# Tuning a nanobody against a Halomonas cupin

The target is a cupin domain-containing protein from Halomonas.

Target sequence, possibly one domain of the protein: MTRPQASSQEQINNDQVIVTRWDFPPGAETGWHRHAHDYVIVPIHDGVMLLETSDGHREVTLQAGVCYNRLEGTEHNVINNSETPFSFVEVELK

Starting nanobody, numbered sequentially like the target: QVQLVESGGGLVQAGGSLRLSCAASGIISSINNIGWYRQAPGKERELVAGILSLSGSTYYADSVKGRFTISRDNAKNTVYLQMNSLKPEDTAVYYCAANLYNDPEDLYWGQGTQVTVSS

The two are predicted to dock like this:
């Protein structure tokens, strides 16, 4: 079964940062990808995020406005595992 | 660091009730959310219910909506899962798990408590 594709909109790309808004309809996914930069995630909505990694799956809850960071080399597929739209802003640090 | 200890599992007949407890200790202020997960034999671990620390909003898997209730007692740093109208399909090891503010994608797990629902 094919999941809907999450949409992305690049908002900033300069010498210091890349800022992308990600919007996930219910069930949508990014597809498998590897991050080229350290990055910060800024959730726009409360939500349940299904993370697919090489080690398996996990469902994690995120809260609107509660930001966190991840390191370059993170590799996964990100899925909106809820029945409501979910969004976050991704800030990559060059 | 945080530690999570589950209790309240056991054997119960279909239609019965159990209340699970998850007592949290350690650096409690770092806990973002606490949830209950379960793993039945041959299946992957799934999120059953969760409670968000800031808003207090709750999440329930479709399979348990209307039967399970998650709640918290902040004075005791404890999260409860009230399980009513239990079915044999609810048989699983139930795990309490927390994520932390600075790294919410990684979960801290309890040891698990067995729930067995007989027909």
């Amino acid at each position: 079964m094919t999941r809907p594709q999450a949409s992305s909109q690049e908002q900033i790309n300069n010498d210091q940062v890349i800022v992308t808004r990600w919007d996930f309809p219910p069930g949508a996914e990014t597809g498998w990808h590897r991050h080229a930069h350290d990055y910060v995630i800024v959730p726009i909505h409360d939500g349940v995020m299904l993370l697919e990694t090489s080690d398996g799956h996990r469902e994690v809850t995120l809260q609107a406005g509660v930001c966190y960071n991840r390191l370059e080399g993170t590799e996964h597929n990100v899925i909106n595992n809820s029945e409501t739209p979910f969004s976050f802003v991704e800030v990559e640090l060059k | 660091q945080v530690q999570l200890v589950e209790s309240g599992g056991g054997l119960v007949q279909a239609g019965g009730s159990l209340r699970l407890s998850c007592a949290a200790s350690g650096i409690i202020s770092s806990i973002n959310n606490i949830g209950w997960y379960r793993q039945a034999p041959g299946k992957e671990r799934e999120l059953v219910a969760g409670i968000l620390s800031l808003s207090g909003s709750t999440y329930y898997a479709d399979s348990v909506k209307g039967r399970f209730t998650i709640s918290r007692d902040n004075a005791k740093n404890t999260v409860y899962l009230q399980m009513n109208s239990l079915k044999p399909e609810d048989t699983a090891v139930y795990y309490c798990a927390a994520n932390l503010y600075n790294d919410p994608e990684d979960l801290y797990w309890g040891q698990g408590t067995q729930v067995t629902v007989s027909s």

All structures here are computed, and every effect on binding is read from those models and their scores, not measured.

## CDR2 and CDR3 along the target's strands

What happens with Y59N in CDR2 and D106V and L107P in CDR3? The binder's Tyr59 rests on target Val48, Asp106 forms salt bridges with target Arg58 and Arg70, and Leu107 touches target Val60. The variant ranks far worse than the starting design, our initial reference, and has no reliable pose. Lost charge pairing or a backbone constrained by proline could be responsible.

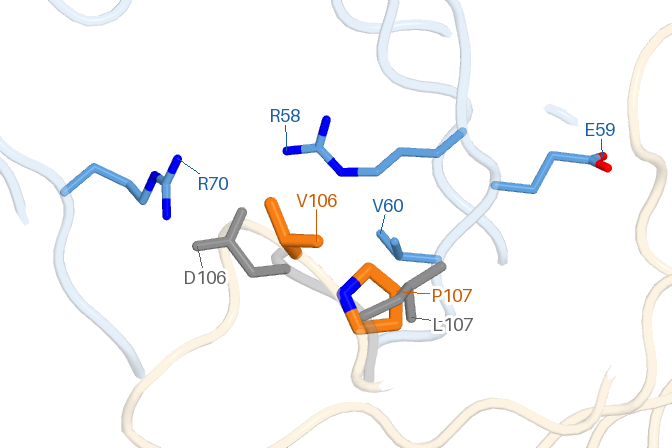
L107P and D106V near target Arg58, Val60 and Arg70, with old side chains gray, new ones orange and target residues blue. These views use one predicted model apiece and draw its polar contacts as dashes; only those that persist from model to model count as bonds in the text.

How does CDR2 take L52R, L54H and Y59H? Leu52 lies against target Asp46 and Gln63, Leu54 touches Gln63 and hydrogen-bonds to it through the backbone, and Tyr59 meets target Val48. This design is predicted to bind better and becomes the reference. The pose shifts: Arg52 touches target Val48 and forms a salt bridge with target Glu59, His59 hydrogen-bonds to that glutamate, and His54 stays against Gln63. Giving an acidic side chain polar partners plausibly helps.

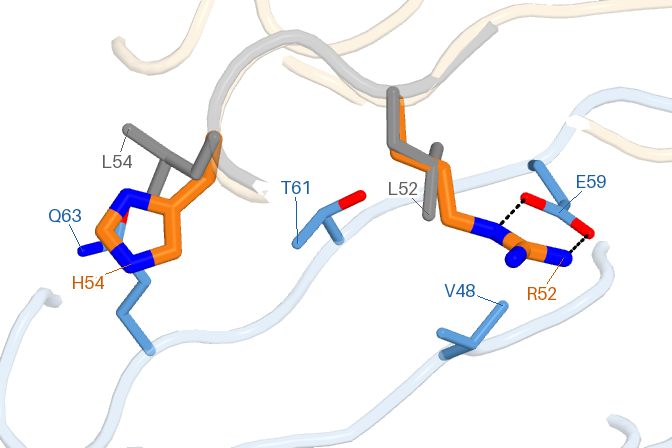
L52R and L54H with target Val48, Glu59, Thr61 and Gln63.

What about D103E, P104S and L107Y in CDR3? Asp103 pairs with target Arg70, Pro104 sits against target Val60 and Tyr68, and Leu107 now touches target Arg58. The result is a large predicted loss. Tyr107 gains a hydrogen bond to the target's Glu59 backbone, but Glu103 finds no lasting partner and Ser104 keeps only Tyr68. The salt bridge may depend on side-chain length as well as charge.

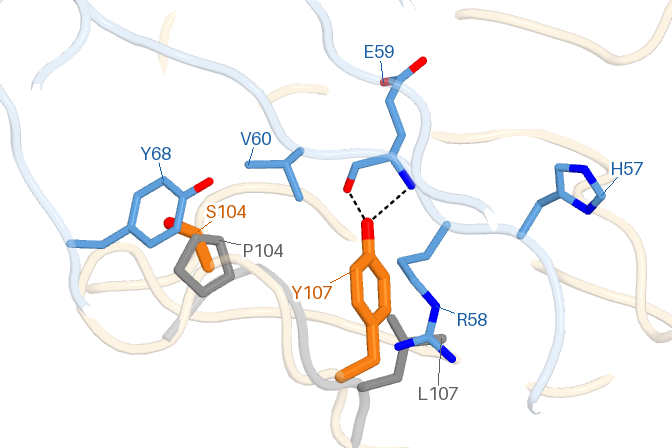
L107Y and P104S beside target Arg58, Glu59, Val60 and Tyr68.

## CDR1 and the strand around target Thr61

Where do N33F, R52Y and P104A lead? Asn33 in CDR1 touches target Glu59 and hydrogen-bonds to target Thr61, Arg52 pairs with that glutamate, and Pro104 covers target Val60 and Tyr68. By the score, the variant is far inferior, and its placement is uncertain. Aromatic rings may be poor substitutes for these polar side chains.

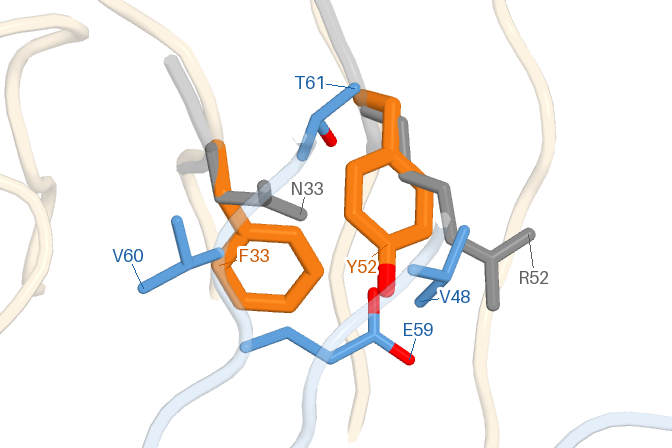
R52Y and N33F near target Val48, Glu59 and Thr61.

How do H59N and N99R fare? The binder's His59 hydrogen-bonds to target Glu59, and Asn99 in CDR3 bonds to that residue's backbone. The pair ranks far worse, with no dependable pose. Arginine might crowd the strand, or asparagine might fall short of the glutamate.

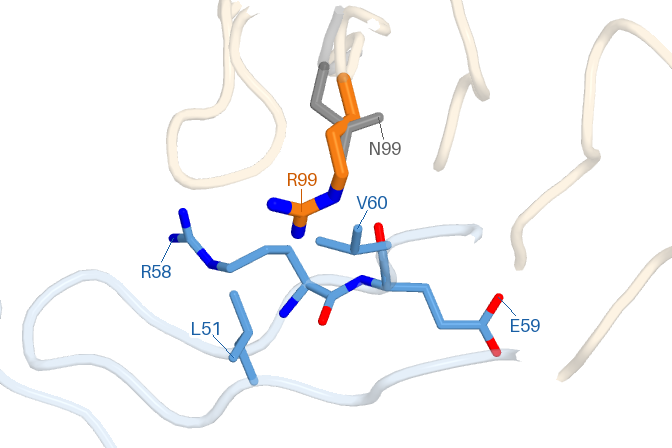
N99R beside target Arg58, Glu59 and Val60.

What do N33L and D103T do? Asn33 hydrogen-bonds to target Thr61, while Asp103 holds the salt bridge to target Arg70. These mutations are predicted to destabilize the complex greatly, and the model cannot place the binder with confidence. Leucine's side chain cannot hydrogen-bond and threonine has no charge, so either could matter.

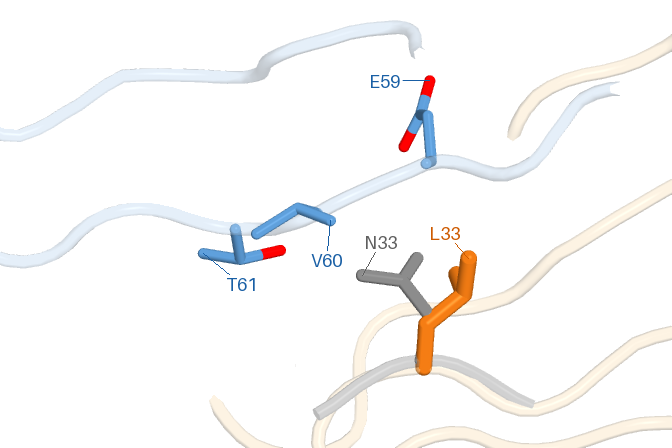
N33L facing target Glu59, Val60 and Thr61.

And N33D with L107Y? Asn33 contacts target Glu59 and Thr61, and Leu107 leans on target Arg58. This is a large predicted gain, and both mutations join the reference. Asp33 hydrogen-bonds to the side chain and backbone of Thr61. Tyr107 keeps the Arg58 contact and bonds to the target's Glu59 backbone, as does framework Tyr37, while the binder's His59 loses its bond. A better-secured strand is the likely explanation, though neither mutation is isolated. L107Y also appeared with D103E and P104S, which suggests those partners drove that loss.

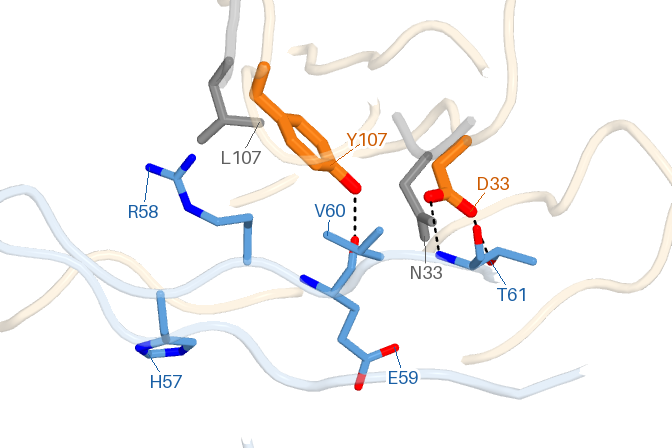
N33D and L107Y along target Arg58, Glu59, Val60 and Thr61.

## CDR3 around target Tyr68 and Arg70

What follows from D33L, E105S and Y107D? Asp33 bonds to target Thr61, and Tyr107 lies along target Arg58 and Glu59. Glu105 nestles against target Met49 and Leu51, hydrogen-bonds to target Tyr68 and His76, and pairs with Arg70. The variant is predicted to bind far worse and has no trustworthy pose. Serine probably cannot span that site, but all three mutations replace well-connected residues.

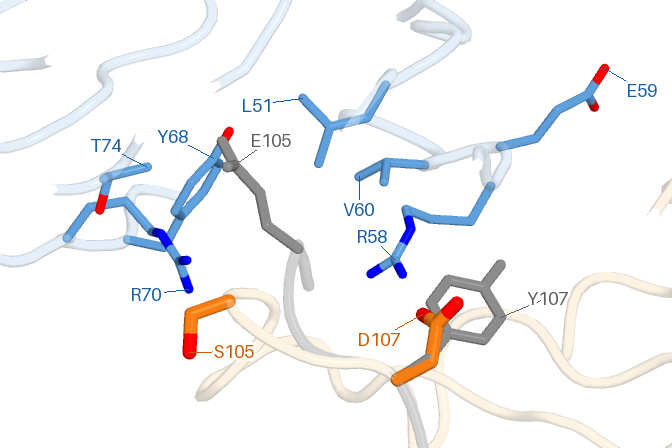
E105S and Y107D among target Leu51, Arg58, Glu59, Tyr68 and Arg70.

How do D103N, P104V and E105Q compare? Asp103 and Glu105 both pair with target Arg70, and Pro104 between them touches target Val60 and Tyr68. The design ranks far worse, leaving the binding mode unresolved. The amides keep roughly the acids' shapes, which points to charge, although losing proline may also alter the loop.

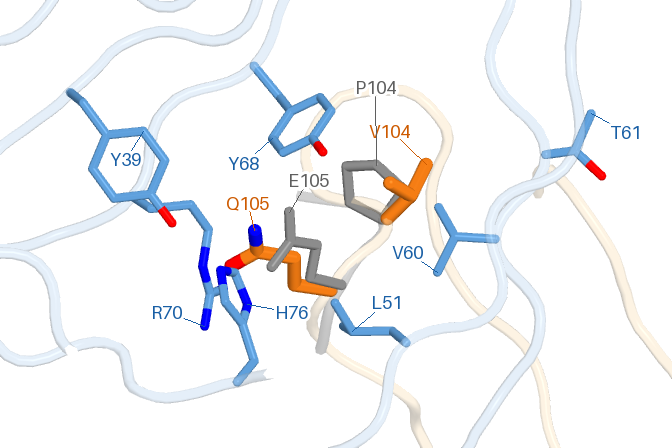
E105Q and P104V near target Val60, Tyr68, Arg70 and His76.

## The loops flanking target Glu59

What comes of H59Y, N99G and Y107L? The binder's His59 and Asn99 now only graze target Glu59, whereas Tyr107 bonds to its backbone. The outcome is a large predicted loss, with no settled pose. Tyr107 has the clearest contact to lose, though glycine could also loosen CDR3.

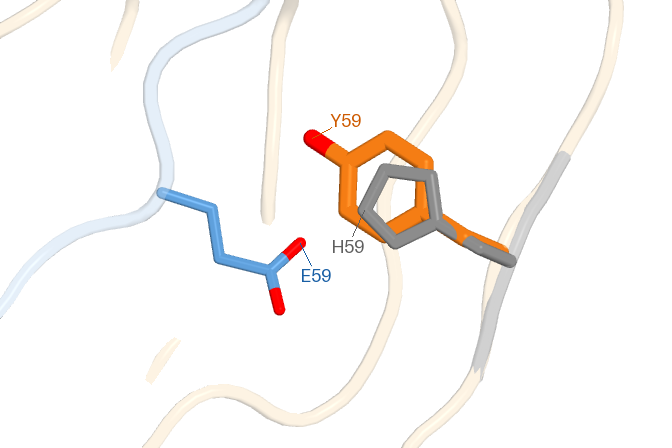
H59Y beside target Glu59.

What is the effect of R52Y and D103G? Arg52 now rests against target Val48 and Thr61 and hydrogen-bonds to the threonine, while Asp103 pairs with target Arg70. The variant is far inferior by the score and cannot be positioned reliably. Polar contacts in two separate loops are at stake, so the cause is ambiguous.

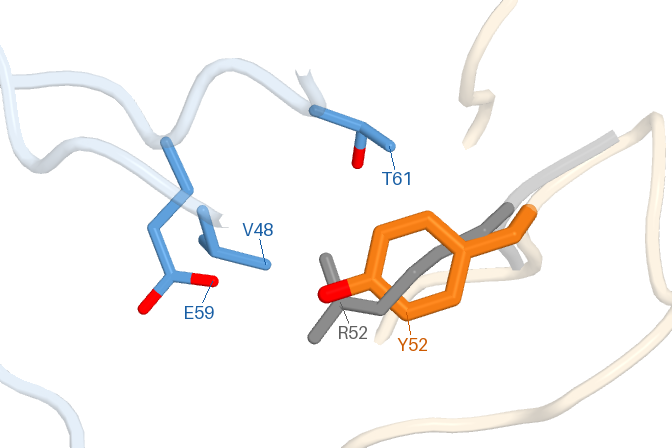
R52Y near target Val48, Glu59 and Thr61.

What about R52L, E105N and D106S? Arg52 bonds to target Thr61, Glu105 links target Tyr68, Arg70 and His76, and Asp106 now just brushes Arg70. The model predicts far worse binding and offers no convincing pose. Asparagine is shorter than glutamate and neutral, making E105N a likely contributor.

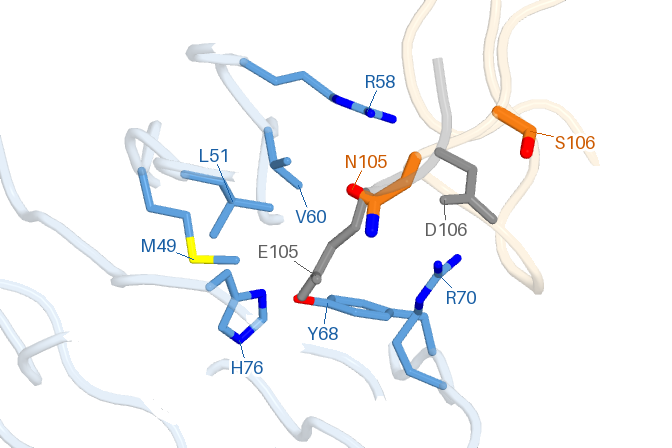
E105N and D106S near target Leu51, Arg58, Tyr68, Arg70 and His76.

How does CDR3 respond to N99S and N102T? Asn99 skims target Glu59 and Val60, and Asn102 skims target Tyr68 and Asn69. The ranking is essentially unchanged, so the reference stays. Ser99 has no persistent contact and Thr102 remains marginal, suggesting that neither asparagine contributes much here.

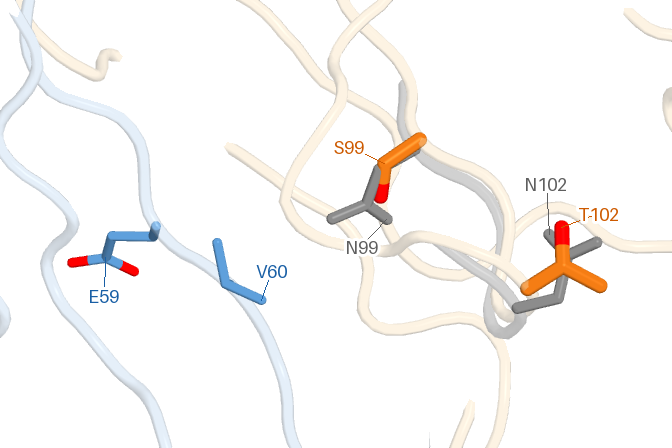
N102T and N99S, shown with target Glu59 and Val60.

Where do R52L, H54L and Y107L, all returns to starting residues, leave the design? Arg52 bonds to target Thr61, His54 touches target Gln63, and Tyr107 bonds to the target's Glu59 backbone. It ranks far worse. Leu52 sits against target Asp46, Thr61 and Gln63, Leu54 regains its backbone bond to Gln63, and Leu107 moves to target Val60. These contacts apparently cannot replace the arginine and tyrosine hydrogen bonds.

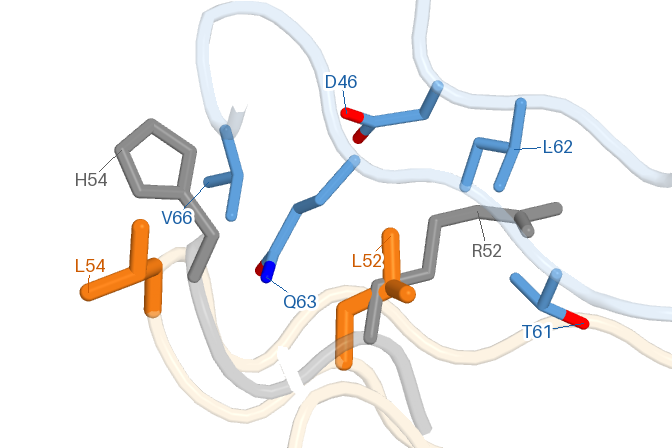
R52L and H54L near target Asp46, Thr61 and Gln63.

What happens with D33I, D103L and Y107H? The original side chains engage target Thr61, Arg70 and the Arg58–Glu59 stretch, respectively. The set is predicted to destabilize the complex severely, and no clear pose emerges. Hydrophobic replacements probably leave the acids' polar partners unsatisfied, and histidine may lack tyrosine's reach.

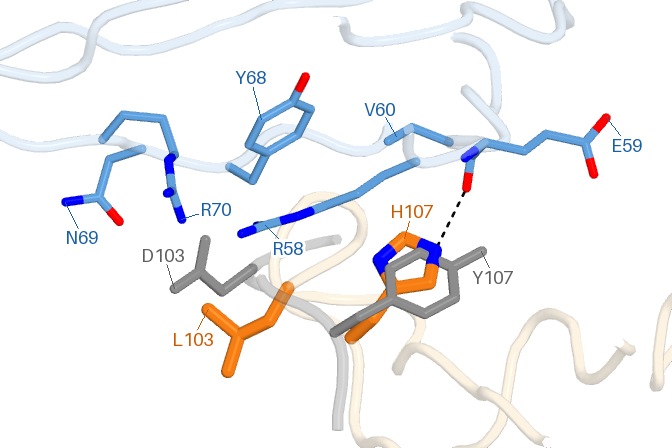
Y107H and D103L near target Arg58, Glu59, Tyr68 and Arg70.

## From target Val66 to the CDR1 and CDR2 contacts

What do Y101Q and N102T change? Tyr101 in CDR3 lies on target Val66, and Asn102 lightly touches target Tyr68 and Asn69. Predicted binding is about level, and the reference is kept. Gln101 still meets Val66 and Thr102 stays peripheral, so this contact does not seem to need an aromatic ring.

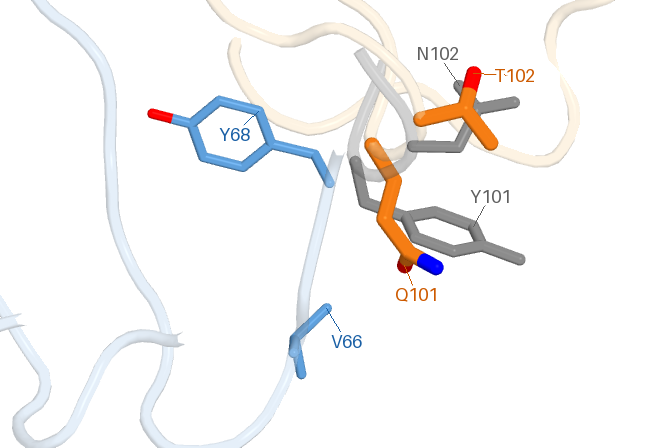
Y101Q and N102T beside target Val66 and Tyr68.

How about D33S, H54Y and N102H? Asp33 bonds to target Thr61, His54 meets target Gln63, and Asn102 grazes target Tyr68 and Asn69. A large predicted loss follows. Tyr54 retains Gln63 and His102 is marginal, but Ser33 loses steady contact with the target. That makes D33S the leading suspect.

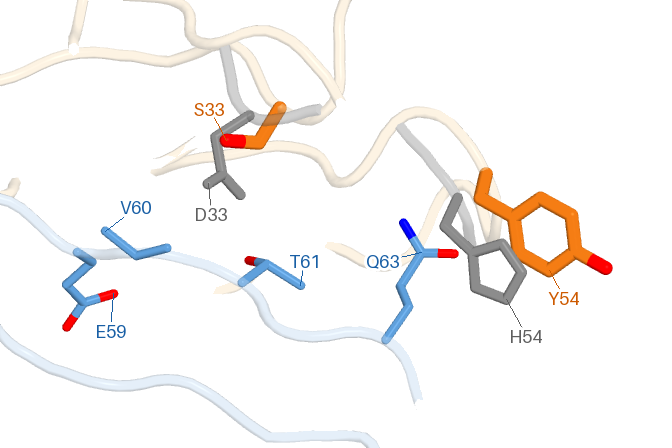
D33S and H54Y near target Glu59, Thr61 and Gln63.

What results from R52L, N99S and Y107L? Arg52 bonds to target Thr61, Asn99 hardly reaches the target, and Tyr107 bonds to the target's Glu59 backbone. The variant ranks far worse, with its pose in doubt. Since N99S was tolerated alongside N102T, the two leucines are the likelier cause.

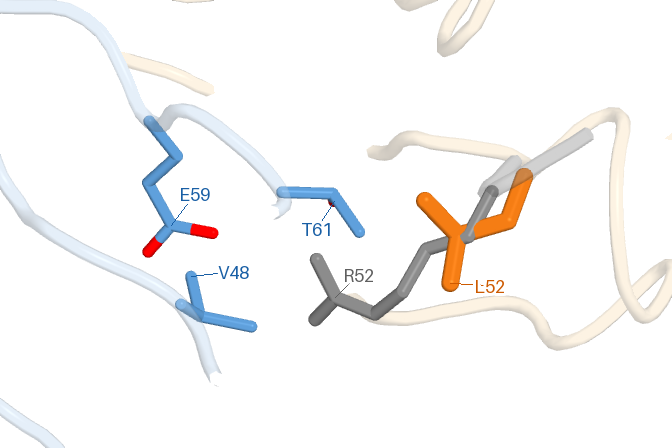
R52L near target Val48, Glu59 and Thr61.

## What the target wants

The best design carries N33D, L52R, L54H, Y59H and L107Y. It ranks far better than the start, with a confidently predicted interface.

Its sequence: QVQLVESGGGLVQAGGSLRLSCAASGIISSINDIGWYRQAPGKERELVAGIRSHSGSTHYADSVKGRFTISRDNAKNTVYLQMNSLKPEDTAVYYCAANLYNDPEDYYWGQGTQVTVSS

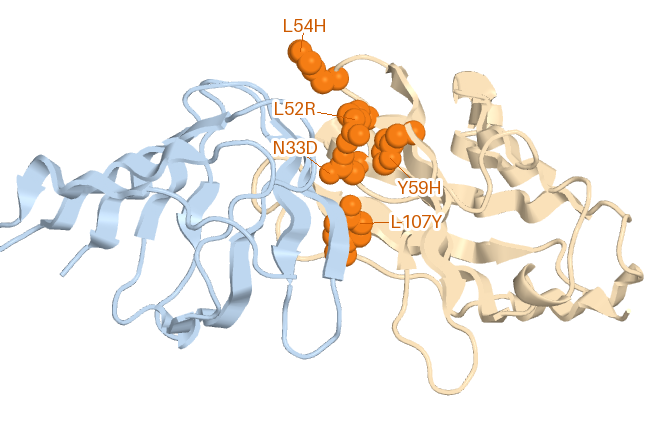
The final complex, with the target pale blue, the binder pale orange and side chains that differ from the start as orange spheres.

The predictions favor hydrogen-bonding partners along the target strand from Arg58 to Thr61. On the binder, that means aspartate at 33 and arginine at 52 for Thr61, and tyrosines at 37 and 107 to lie against Arg58 and bond to the Glu59 backbone.

They also favor acids facing target Arg70: a short aspartate at binder position 103, and a glutamate at 105 that also reaches target Tyr68 and His76. Between them, Pro104 supplies compact contact with target Val60 and Tyr68.

Binder positions 99, 101 and 102 appear to tolerate modest polar substitutions. The models argue against hydrophobic residues at 33, leucine or tyrosine at 52, a return to leucine at 107, and neutralizing the acids at 103 and 105. Because every trial combined mutations, these preferences remain inferences.